Substitutions in a minibinder against a bacterial nucleotidyltransferase family protein

Target sequence: MKTNHIKVKLPKQKIADFCRRHHIRKLAVFGSALREDFRPDSDLDVLVEFEPGRTPGLAFFGMEQELSELLGRKVDLNTPQFLSSYFRDQVLAEAEVQYAEP

Starting binder sequence: NKKNKKSLKELLALLKKLRKELKKKGHKKAFKIDYYINVVEEEVEEGDDDDEEVLEIAAKIYEKFLKALKK

Structure prediction before any mutation:
């Protein structure tokens, strides 16, 4: 069984519903939420990958707000393309998957 | 419609200036703003059904990244 290092409990069914509604095939958490210095007021760093051809345009801005409301804290929503290649490798190695399509 | 598209072009130019400043600082969000710049460029070129909504969202995006630059 995979050990979960995330420092906040997340509502997995609500996350899965959000991902299906927005054509997200994979959602993971990274950054401070995986460390001991995570605080109740810390932002949640979230990485998403969309289904091919389903990137949301400007709606991405609204998704960040929607997920923040759903999780009850500020979310910093990202895709792998937002990350420099060096930082991307580090994020992908550390990220904890919360939802993945089969 | 034409007035909103002109304003959207102005916001696009402002977003591109912010991108340059974020890249100069090595700010981690420099690649995130690229996504929005590409999307706004498409809206300027192809038009849309609700220019006012697009303009409002683009302005909010600008303000968010401007705030991030100041941190």
């Amino acid at each position: 069984m995979k050990t979960n290092h995330i420092k906040v409990k997340l509502p997995k069914q609500k996350i899965a519903d959000f991902c299906r509604r927005h054509h997200i095939r994979k959602l993971a958490v990274f950054g401070s939420a995986l460390r001991e210095d995570f605080r109740p007021d810390s932002d949640l760093d979230v990485l998403v990958e969309f289904e091919p051809g389903r990137t949301p345009g400007l709606a991405f801005f609204g998704m960040e707000q929607e997920l923040s409301e759903l999780l009850g804290r500020k979310v910093d929503l990202n895709t792998p393309q937002f990350l420099s290649s060096y930082f991307r490798d580090q994020v992908l190695a550390e990220a904890e998957v919360q939802y993945a399509e089969p | 419609n034409k007035k909103n598209k002109k304003s959207l072009k102005e916001l696009l130019a402002l977003l591109k200036k912010l991108r340059k400043e974020l890249k100069k600082k090595g700010h981690k969000k420099a690649f995130k703003i690229d996504y929005y710049i590409n999307v706004v460029e498409e809206e300027v070129e192809e038009g849309d059904d609700d220019d006012e909504e697009v303009l409002e969202i683009a302005a909010k995006i600008y303000e968010k990244f401007l705030k991030a630059l100041k941190k």

All structures and outcomes here are model predictions, and none comes from an experiment.

Variant 1. Binder lysine 64 goes to arginine. In the starting design, the first baseline, this helix 3 lysine lies against target Phe61 and forms a salt bridge with target Glu64. Predicted affinity is flat, so the baseline stands. Arginine keeps both contacts, probably because it too offers a long stem and a positive tip.

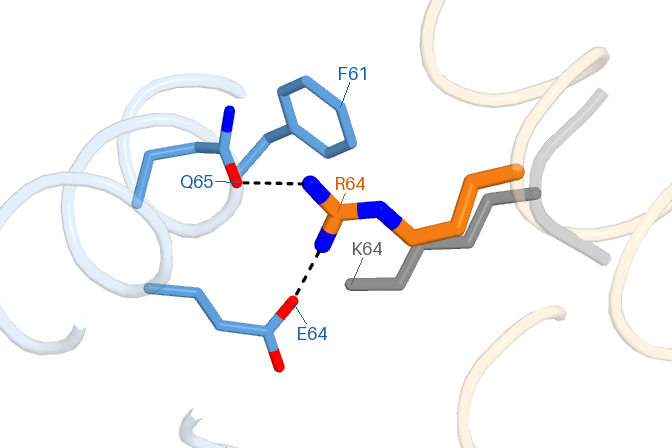
Binder lysine 64 to arginine near target Phe61, Glu64 and Gln65, with the old side chain gray, the new one orange and target residues blue. The close-ups each come from a single predicted structure, whose polar contacts are dashed; the description keeps to bonds found in a majority of the models.

Variant 2. Binder isoleucine 61, which rests on target Phe61 from helix 3, goes to phenylalanine. The substitution undermines the predicted interaction and is dropped. The new ring still meets target Phe61, but binder Tyr36 loses its hydrogen bond to that residue's backbone and binder Lys64 loses its packing there. The extra bulk may shift the binder, and new contacts from its Lys28 and Lys29 do not compensate.

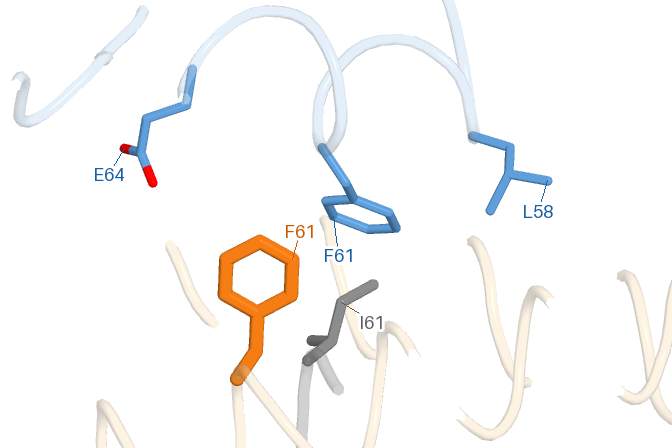
Binder isoleucine 61 to phenylalanine, with target Leu58, Phe61 and Glu64.

Variant 3. Binder lysine 32 goes to leucine. From helix 2, the lysine forms salt bridges with target Glu64 and Asp76, hydrogen-bonds to the Leu77 backbone and lies along Phe82. The modelled hold is far looser, and the baseline stays. No reliable binding arrangement emerges. Leucine can supply neither charge nor a side-chain hydrogen bond, which this acidic site likely needs.

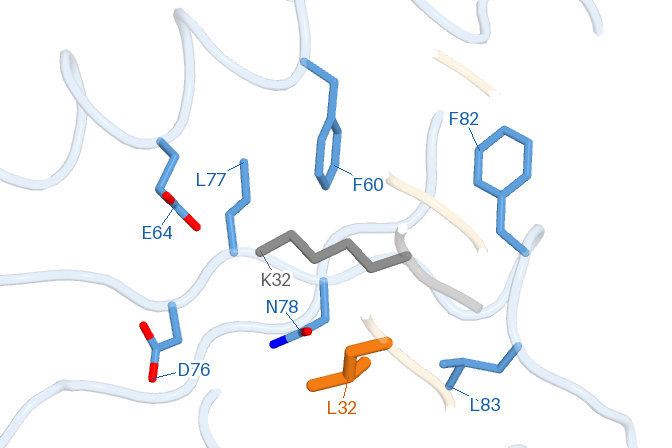
Binder lysine 32 to leucine, with target Glu64, Asp76, Leu77 and Phe82.

Variant 4. Binder lysine 28, a loop residue with no persistent target contact, goes to arginine. Predicted affinity stays level, and lysine is retained. Arginine forms salt bridges with target Asp45 and Asp76. These may add little because ion pairs at an exposed edge compete with water.

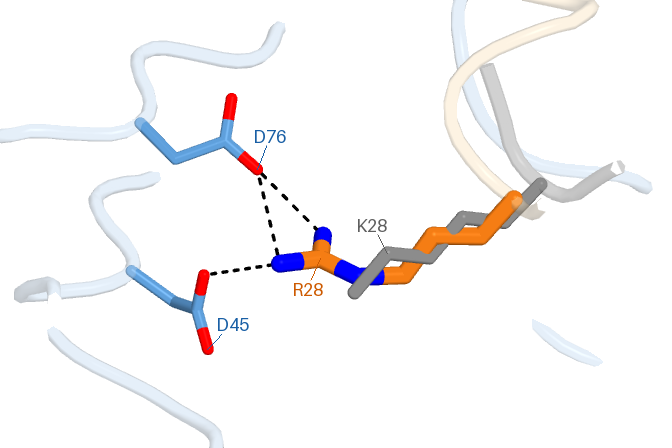
Binder lysine 28 to arginine, with target Asp45 and Asp76.

Variant 5. In binder helix 3, lysine 60 goes to glutamate, isoleucine 61 to threonine and lysine 64 to methionine. All three original residues touch target Phe61, and Lys64 also pairs with target Glu64. Together the substitutions weaken the predicted interaction and are set aside. None of the new side chains keeps a lasting contact, and binder Tyr36 loses its hydrogen bond, although binder Lys28 and Lys29 gain contacts elsewhere. Uncovering target Phe61 is a plausible cost, but no single substitution can be blamed.

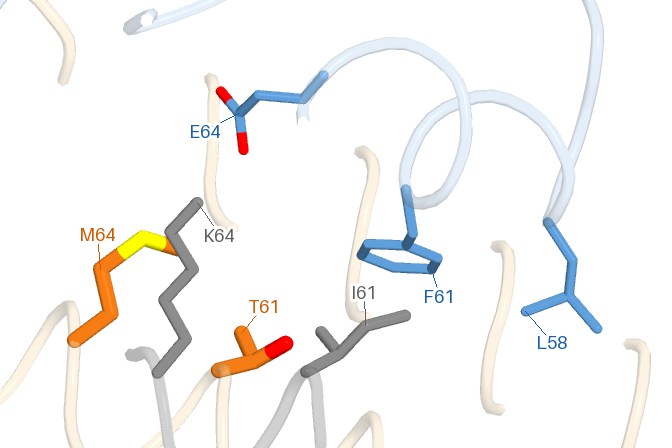
Binder lysine 64 to methionine and isoleucine 61 to threonine, with target Leu58, Phe61 and Glu64.

Variant 6. In binder helix 2, phenylalanine 31 goes to glutamine, lysine 32 to asparagine and glutamate 43 to phenylalanine. On the target, the first contacts Phe82 and Ser84, the second bridges Glu64 and Asp76, and the third grazes Leu58. The predicted hold is much looser, so none is kept. The model cannot place the binder with confidence. Losing Lys32 could be enough, given variant 3, though the other substitutions may contribute.

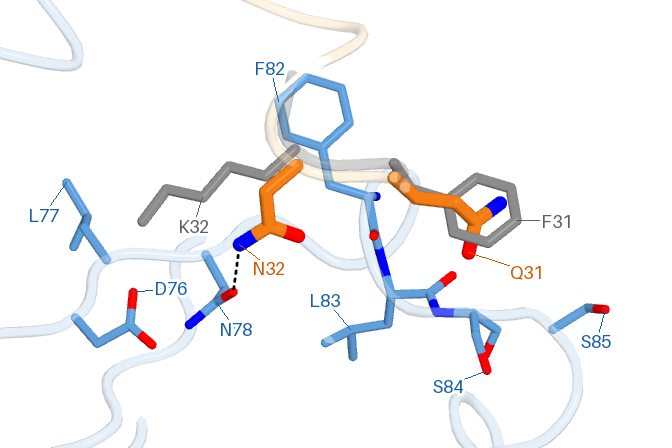
Binder lysine 32 to asparagine and phenylalanine 31 to glutamine, with target Asp76, Leu77, Phe82 and Ser84.

Variant 7. Binder tyrosine 35 goes to glutamine. This helix 2 tyrosine nestles against target Gly57, Phe60 and Phe82 and hydrogen-bonds to the Gly57 backbone. Predicted affinity is sharply down, and tyrosine stays. The complex has no dependable geometry. Glutamine can hydrogen-bond, but it presumably cannot replace a broad ring among the target's aromatic side chains.

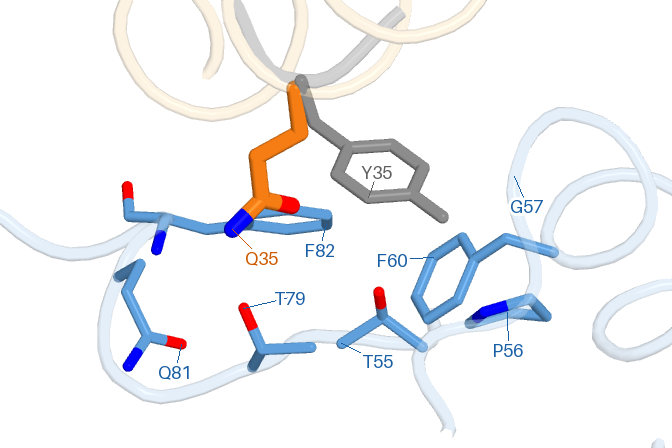
Binder tyrosine 35 to glutamine, overlaid on the baseline pose, with target Gly57, Phe60 and Phe82.

Variant 8. Binder valine 54, in helix 3 against target Leu58, goes to threonine. The modelled interaction is essentially undisturbed, and the baseline is unchanged. Threonine, similar in shape but more polar, only brushes the leucine, which suggests that this contact carries little weight.

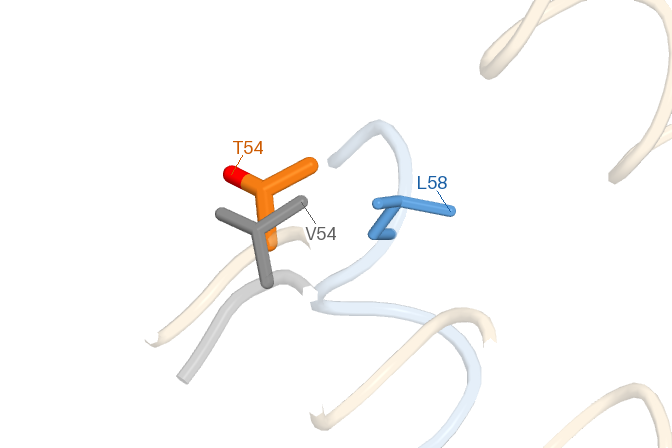
Binder valine 54 to threonine, with target Leu58.

Variant 9. In binder helix 2, tyrosine 35 goes to arginine, valine 39 to isoleucine and valine 40 to tyrosine. Tyr35 sits among target Gly57, Phe60 and Phe82, Val39 meets target Gly57 and Leu58, and Val40 just reaches that leucine. The set leaves the predicted hold far looser and is discarded. No trustworthy pose remains. Removing the ring at 35 is the likeliest cause, but the larger residues at 39 and 40 are not tested separately here.

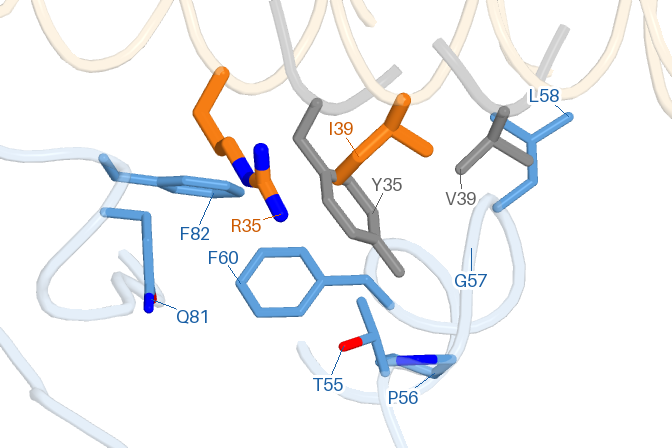
Binder tyrosine 35 to arginine and valine 39 to isoleucine, with target Gly57, Leu58, Phe60 and Phe82.

Variant 10. Binder tyrosine 35 goes to valine, replacing the ring that contacts target Gly57, Phe60 and Phe82. Predicted affinity falls steeply, and the baseline stands. The binder's placement is again uncertain. Neither polar glutamine nor small, nonpolar valine serves here, so the site seems to need tyrosine's size, perhaps together with its hydroxyl.

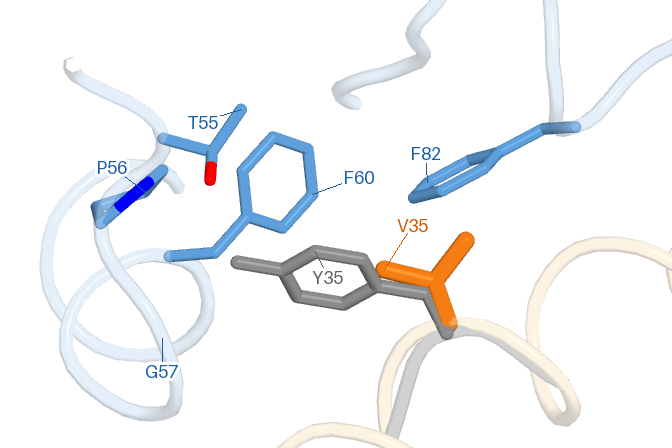
Binder tyrosine 35 to valine, overlaid on the baseline pose, with target Gly57, Phe60 and Phe82.

Variant 11. Binder phenylalanine 31, which leans on target Phe82 and Ser84, goes to asparagine. The substitution reinforces the predicted interaction, and this variant becomes the baseline. Asparagine gives up Ser84 but still touches Phe82 and adds a hydrogen bond to its backbone. A compact amide may suit this stretch of exposed target backbone better than a large ring.

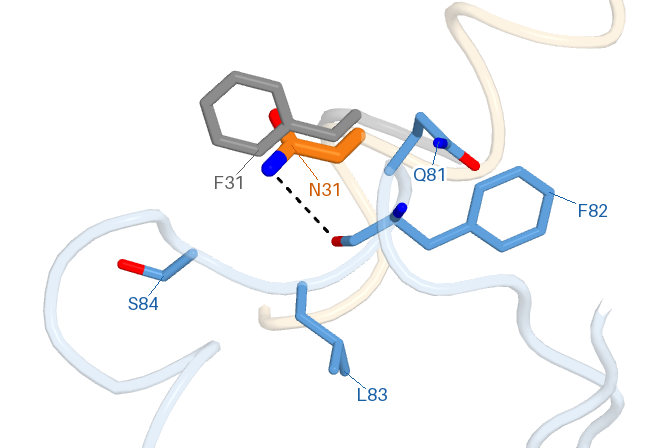
Binder phenylalanine 31 to asparagine, with target Gln81, Phe82, Leu83 and Ser84.

Variant 12. Binder lysine 32 goes to asparagine, tyrosine 35 to glycine and lysine 64 to glutamate. Both lysines pair with target Glu64, Lys32 also with target Asp76, and the tyrosine covers target Gly57, Phe60 and Phe82. The computed hold is far looser, and the set is dropped. No convincing complex forms. Two positions already sensitive on their own change at once, so little can be inferred about the glutamate, although it could repel target Glu64.

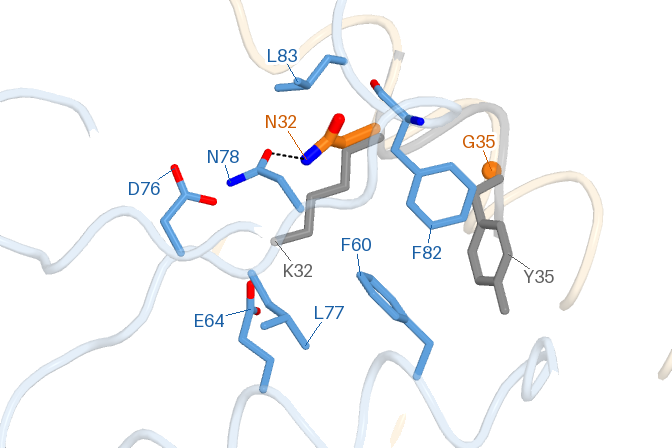
Binder lysine 32 to asparagine and tyrosine 35 to glycine, with target Phe60, Glu64, Asp76 and Phe82.

Variant 13. Binder lysine 29, early in helix 2 and only skimming target Asp76, goes to tyrosine. Predicted affinity is up, and Tyr29 joins Asn31 in the baseline. The ring lies against Asp76, and neighboring binder Lys28 gains a salt bridge to the same aspartate. The stiffer, broader side chain probably gives this edge a better fit.

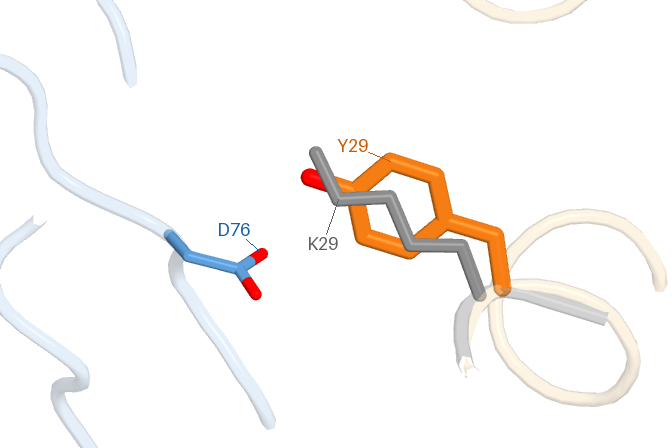
Binder lysine 29 to tyrosine, with target Asp76.

Variant 14. Binder tyrosine 29, now resting on target Asp76, goes to serine. This undermines the modelled interaction, so tyrosine remains. Serine makes no sustained target contact. Since both it and lysine trail tyrosine, the advantage likely depends on the ring's reach and surface, which a hydroxyl or a charge alone does not supply.

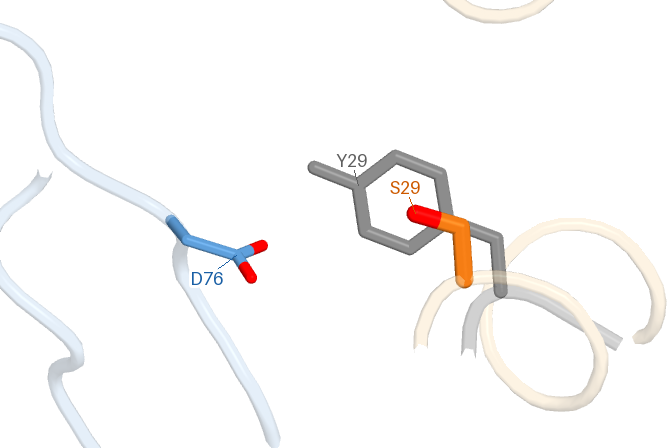
Binder tyrosine 29 to serine, with target Asp76.

Variant 15. Binder lysine 60, which lies along target Phe61, goes to tyrosine. The predicted hold is much looser, and lysine stays. Tyrosine still touches target Phe61, while binder Lys64 loses its contact with that ring. Crowding is possible, but these small contact changes do not explain so large a drop.

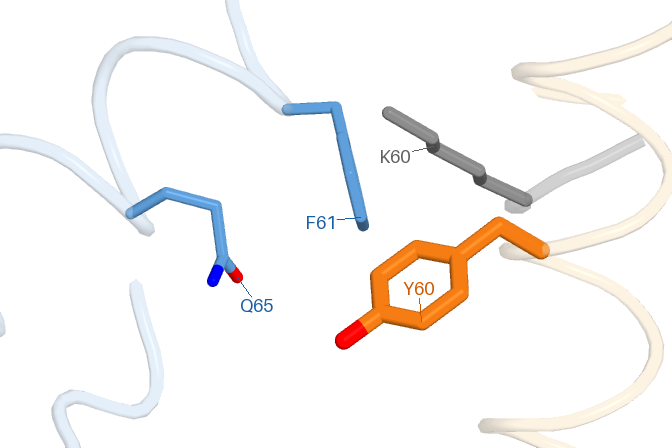
Binder lysine 60 to tyrosine, with target Phe61 and Gln65.

Variant 16. Binder valine 39 goes to asparagine, isoleucine 57 to phenylalanine and lysine 64 to tyrosine. On the target, the valine touches Gly57 and Leu58, the isoleucine Leu58 and Phe61, and the lysine Phe61 and Glu64. Predicted affinity is about level, and the baseline stands. Binder Asn39 keeps the valine's contacts, Phe57 only grazes target Phe61, and Tyr64 meets that ring while hydrogen-bonding to target Glu64. Binder Val40 takes over from Val54 against target Leu58. Gains and losses may cancel.

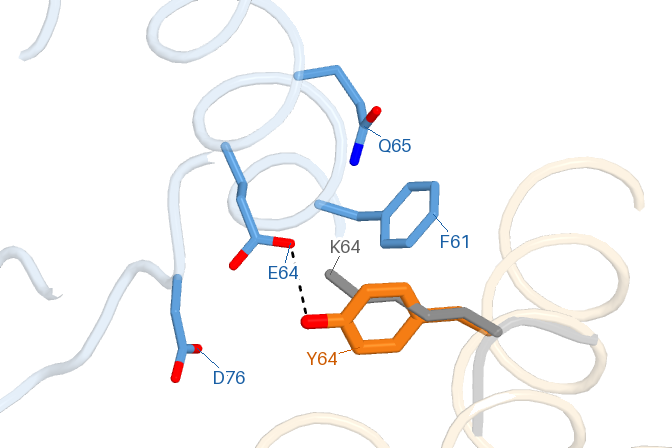
Binder lysine 64 to tyrosine, with target Phe61, Glu64, Gln65 and Asp76.

Variant 17. Binder asparagine 4 goes to threonine, valine 40 to isoleucine and lysine 64 to glutamine. Asn4, in helix 1, has no regular target contact, Val40 brushes target Leu58, and Lys64 engages target Phe61 and Glu64. The set reinforces the predicted interaction, and all three substitutions enter the baseline. Thr4 still makes no lasting contact, and Ile40 still only brushes the leucine. Gln64 leaves the ring and trades the salt bridge for a hydrogen bond to target Glu64. The contacts do not clearly explain the gain, and no one substitution can take the credit.

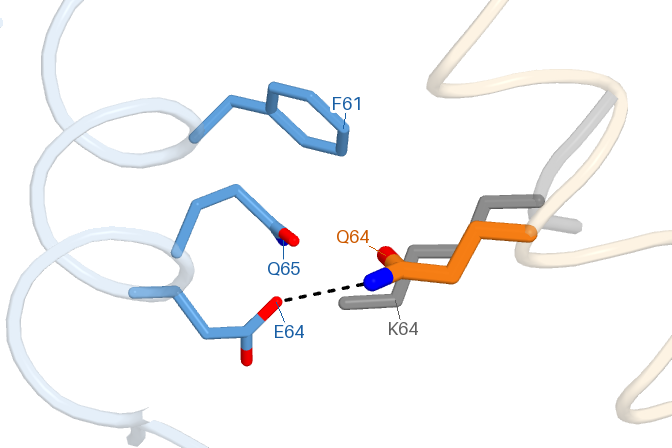
Binder lysine 64 to glutamine, with target Phe61, Glu64 and Gln65.

Variant 18. Binder valine 39 goes to alanine, isoleucine 57 to glutamate and lysine 60 to glutamine. The valine touches target Gly57 and Leu58, the isoleucine target Leu58 and Phe61, and the lysine target Phe61. The modelled hold is much as it was, and the set is not adopted. Alanine keeps the valine's contacts, and both the glutamate and glutamine reach target Phe61, though position 57 loses target Leu58. Their carbon stems may provide enough cover for the ring.

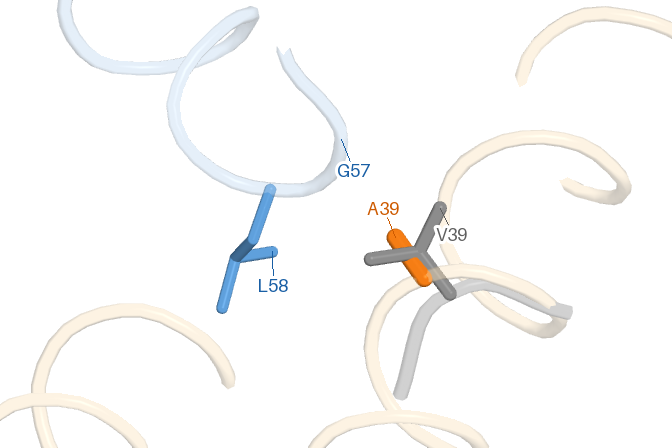
Binder valine 39 to alanine, with target Gly57 and Leu58.

Variant 19. Binder lysine 60, beside target Phe61, goes to glutamine on its own. Predicted affinity is flat, so the baseline stays. Glutamine preserves the contact. Taken with variant 15, this suggests that a slender, flexible side chain matters more here than positive charge.

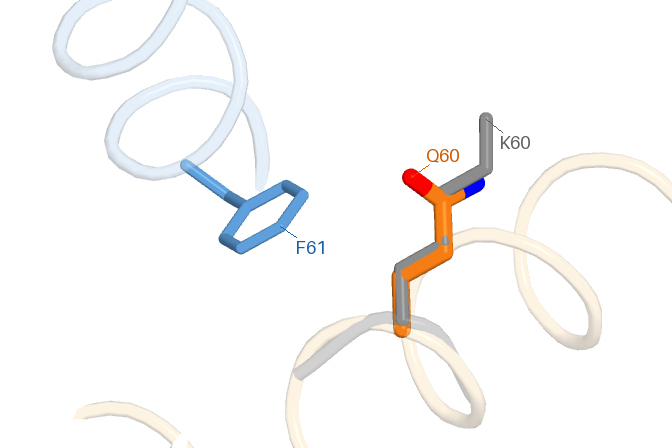
Binder lysine 60 to glutamine, with target Phe61.

The best design is variant 17, with a confidently modelled interface and predicted binding far better than the start. It carries asparagine 4 to threonine, lysine 29 to tyrosine, phenylalanine 31 to asparagine, valine 40 to isoleucine and lysine 64 to glutamine.

Final binder sequence: NKKTKKSLKELLALLKKLRKELKKKGHKYANKIDYYINVIEEEVEEGDDDDEEVLEIAAKIYEQFLKALKK

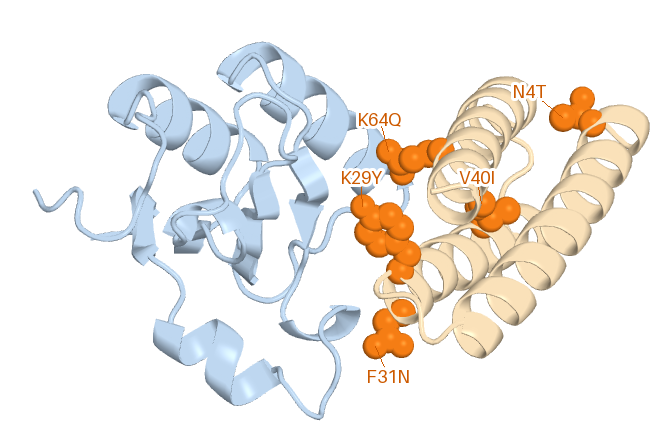
The whole final complex, with the target pale blue, the binder pale orange and side chains that differ from the start as orange spheres.

The predictions favor a binder anchored by two helix 2 residues: lysine at 32, reaching target Glu64, Asp76 and the Leu77 backbone, and tyrosine at 35, set among target Gly57, Phe60 and Phe82. Every variant replacing either fares far worse. Binder Tyr36 also contacts target Phe60 and Phe61, but is never substituted.

Nearby, they favor tyrosine at binder 29, which in the final model also hydrogen-bonds to target Asp76. Asparagine is preferred to phenylalanine at binder 31, although the final model shows only its packing against target Phe82, without the backbone hydrogen bond.

Around target Phe61, the predictions favor isoleucine at binder 61 and lysine or glutamine at 60, and argue against aromatic rings at either position or stripping helix 3 of these contacts together. Binder 64 appears to accept a charged or neutral hydrogen-bond donor for target Glu64. Binder 39, 54 and 57, near target Leu58, look more forgiving, although 39 and 57 change only in combinations. Extra salt bridges from the binder's loop at 28 bring no predicted gain on their own.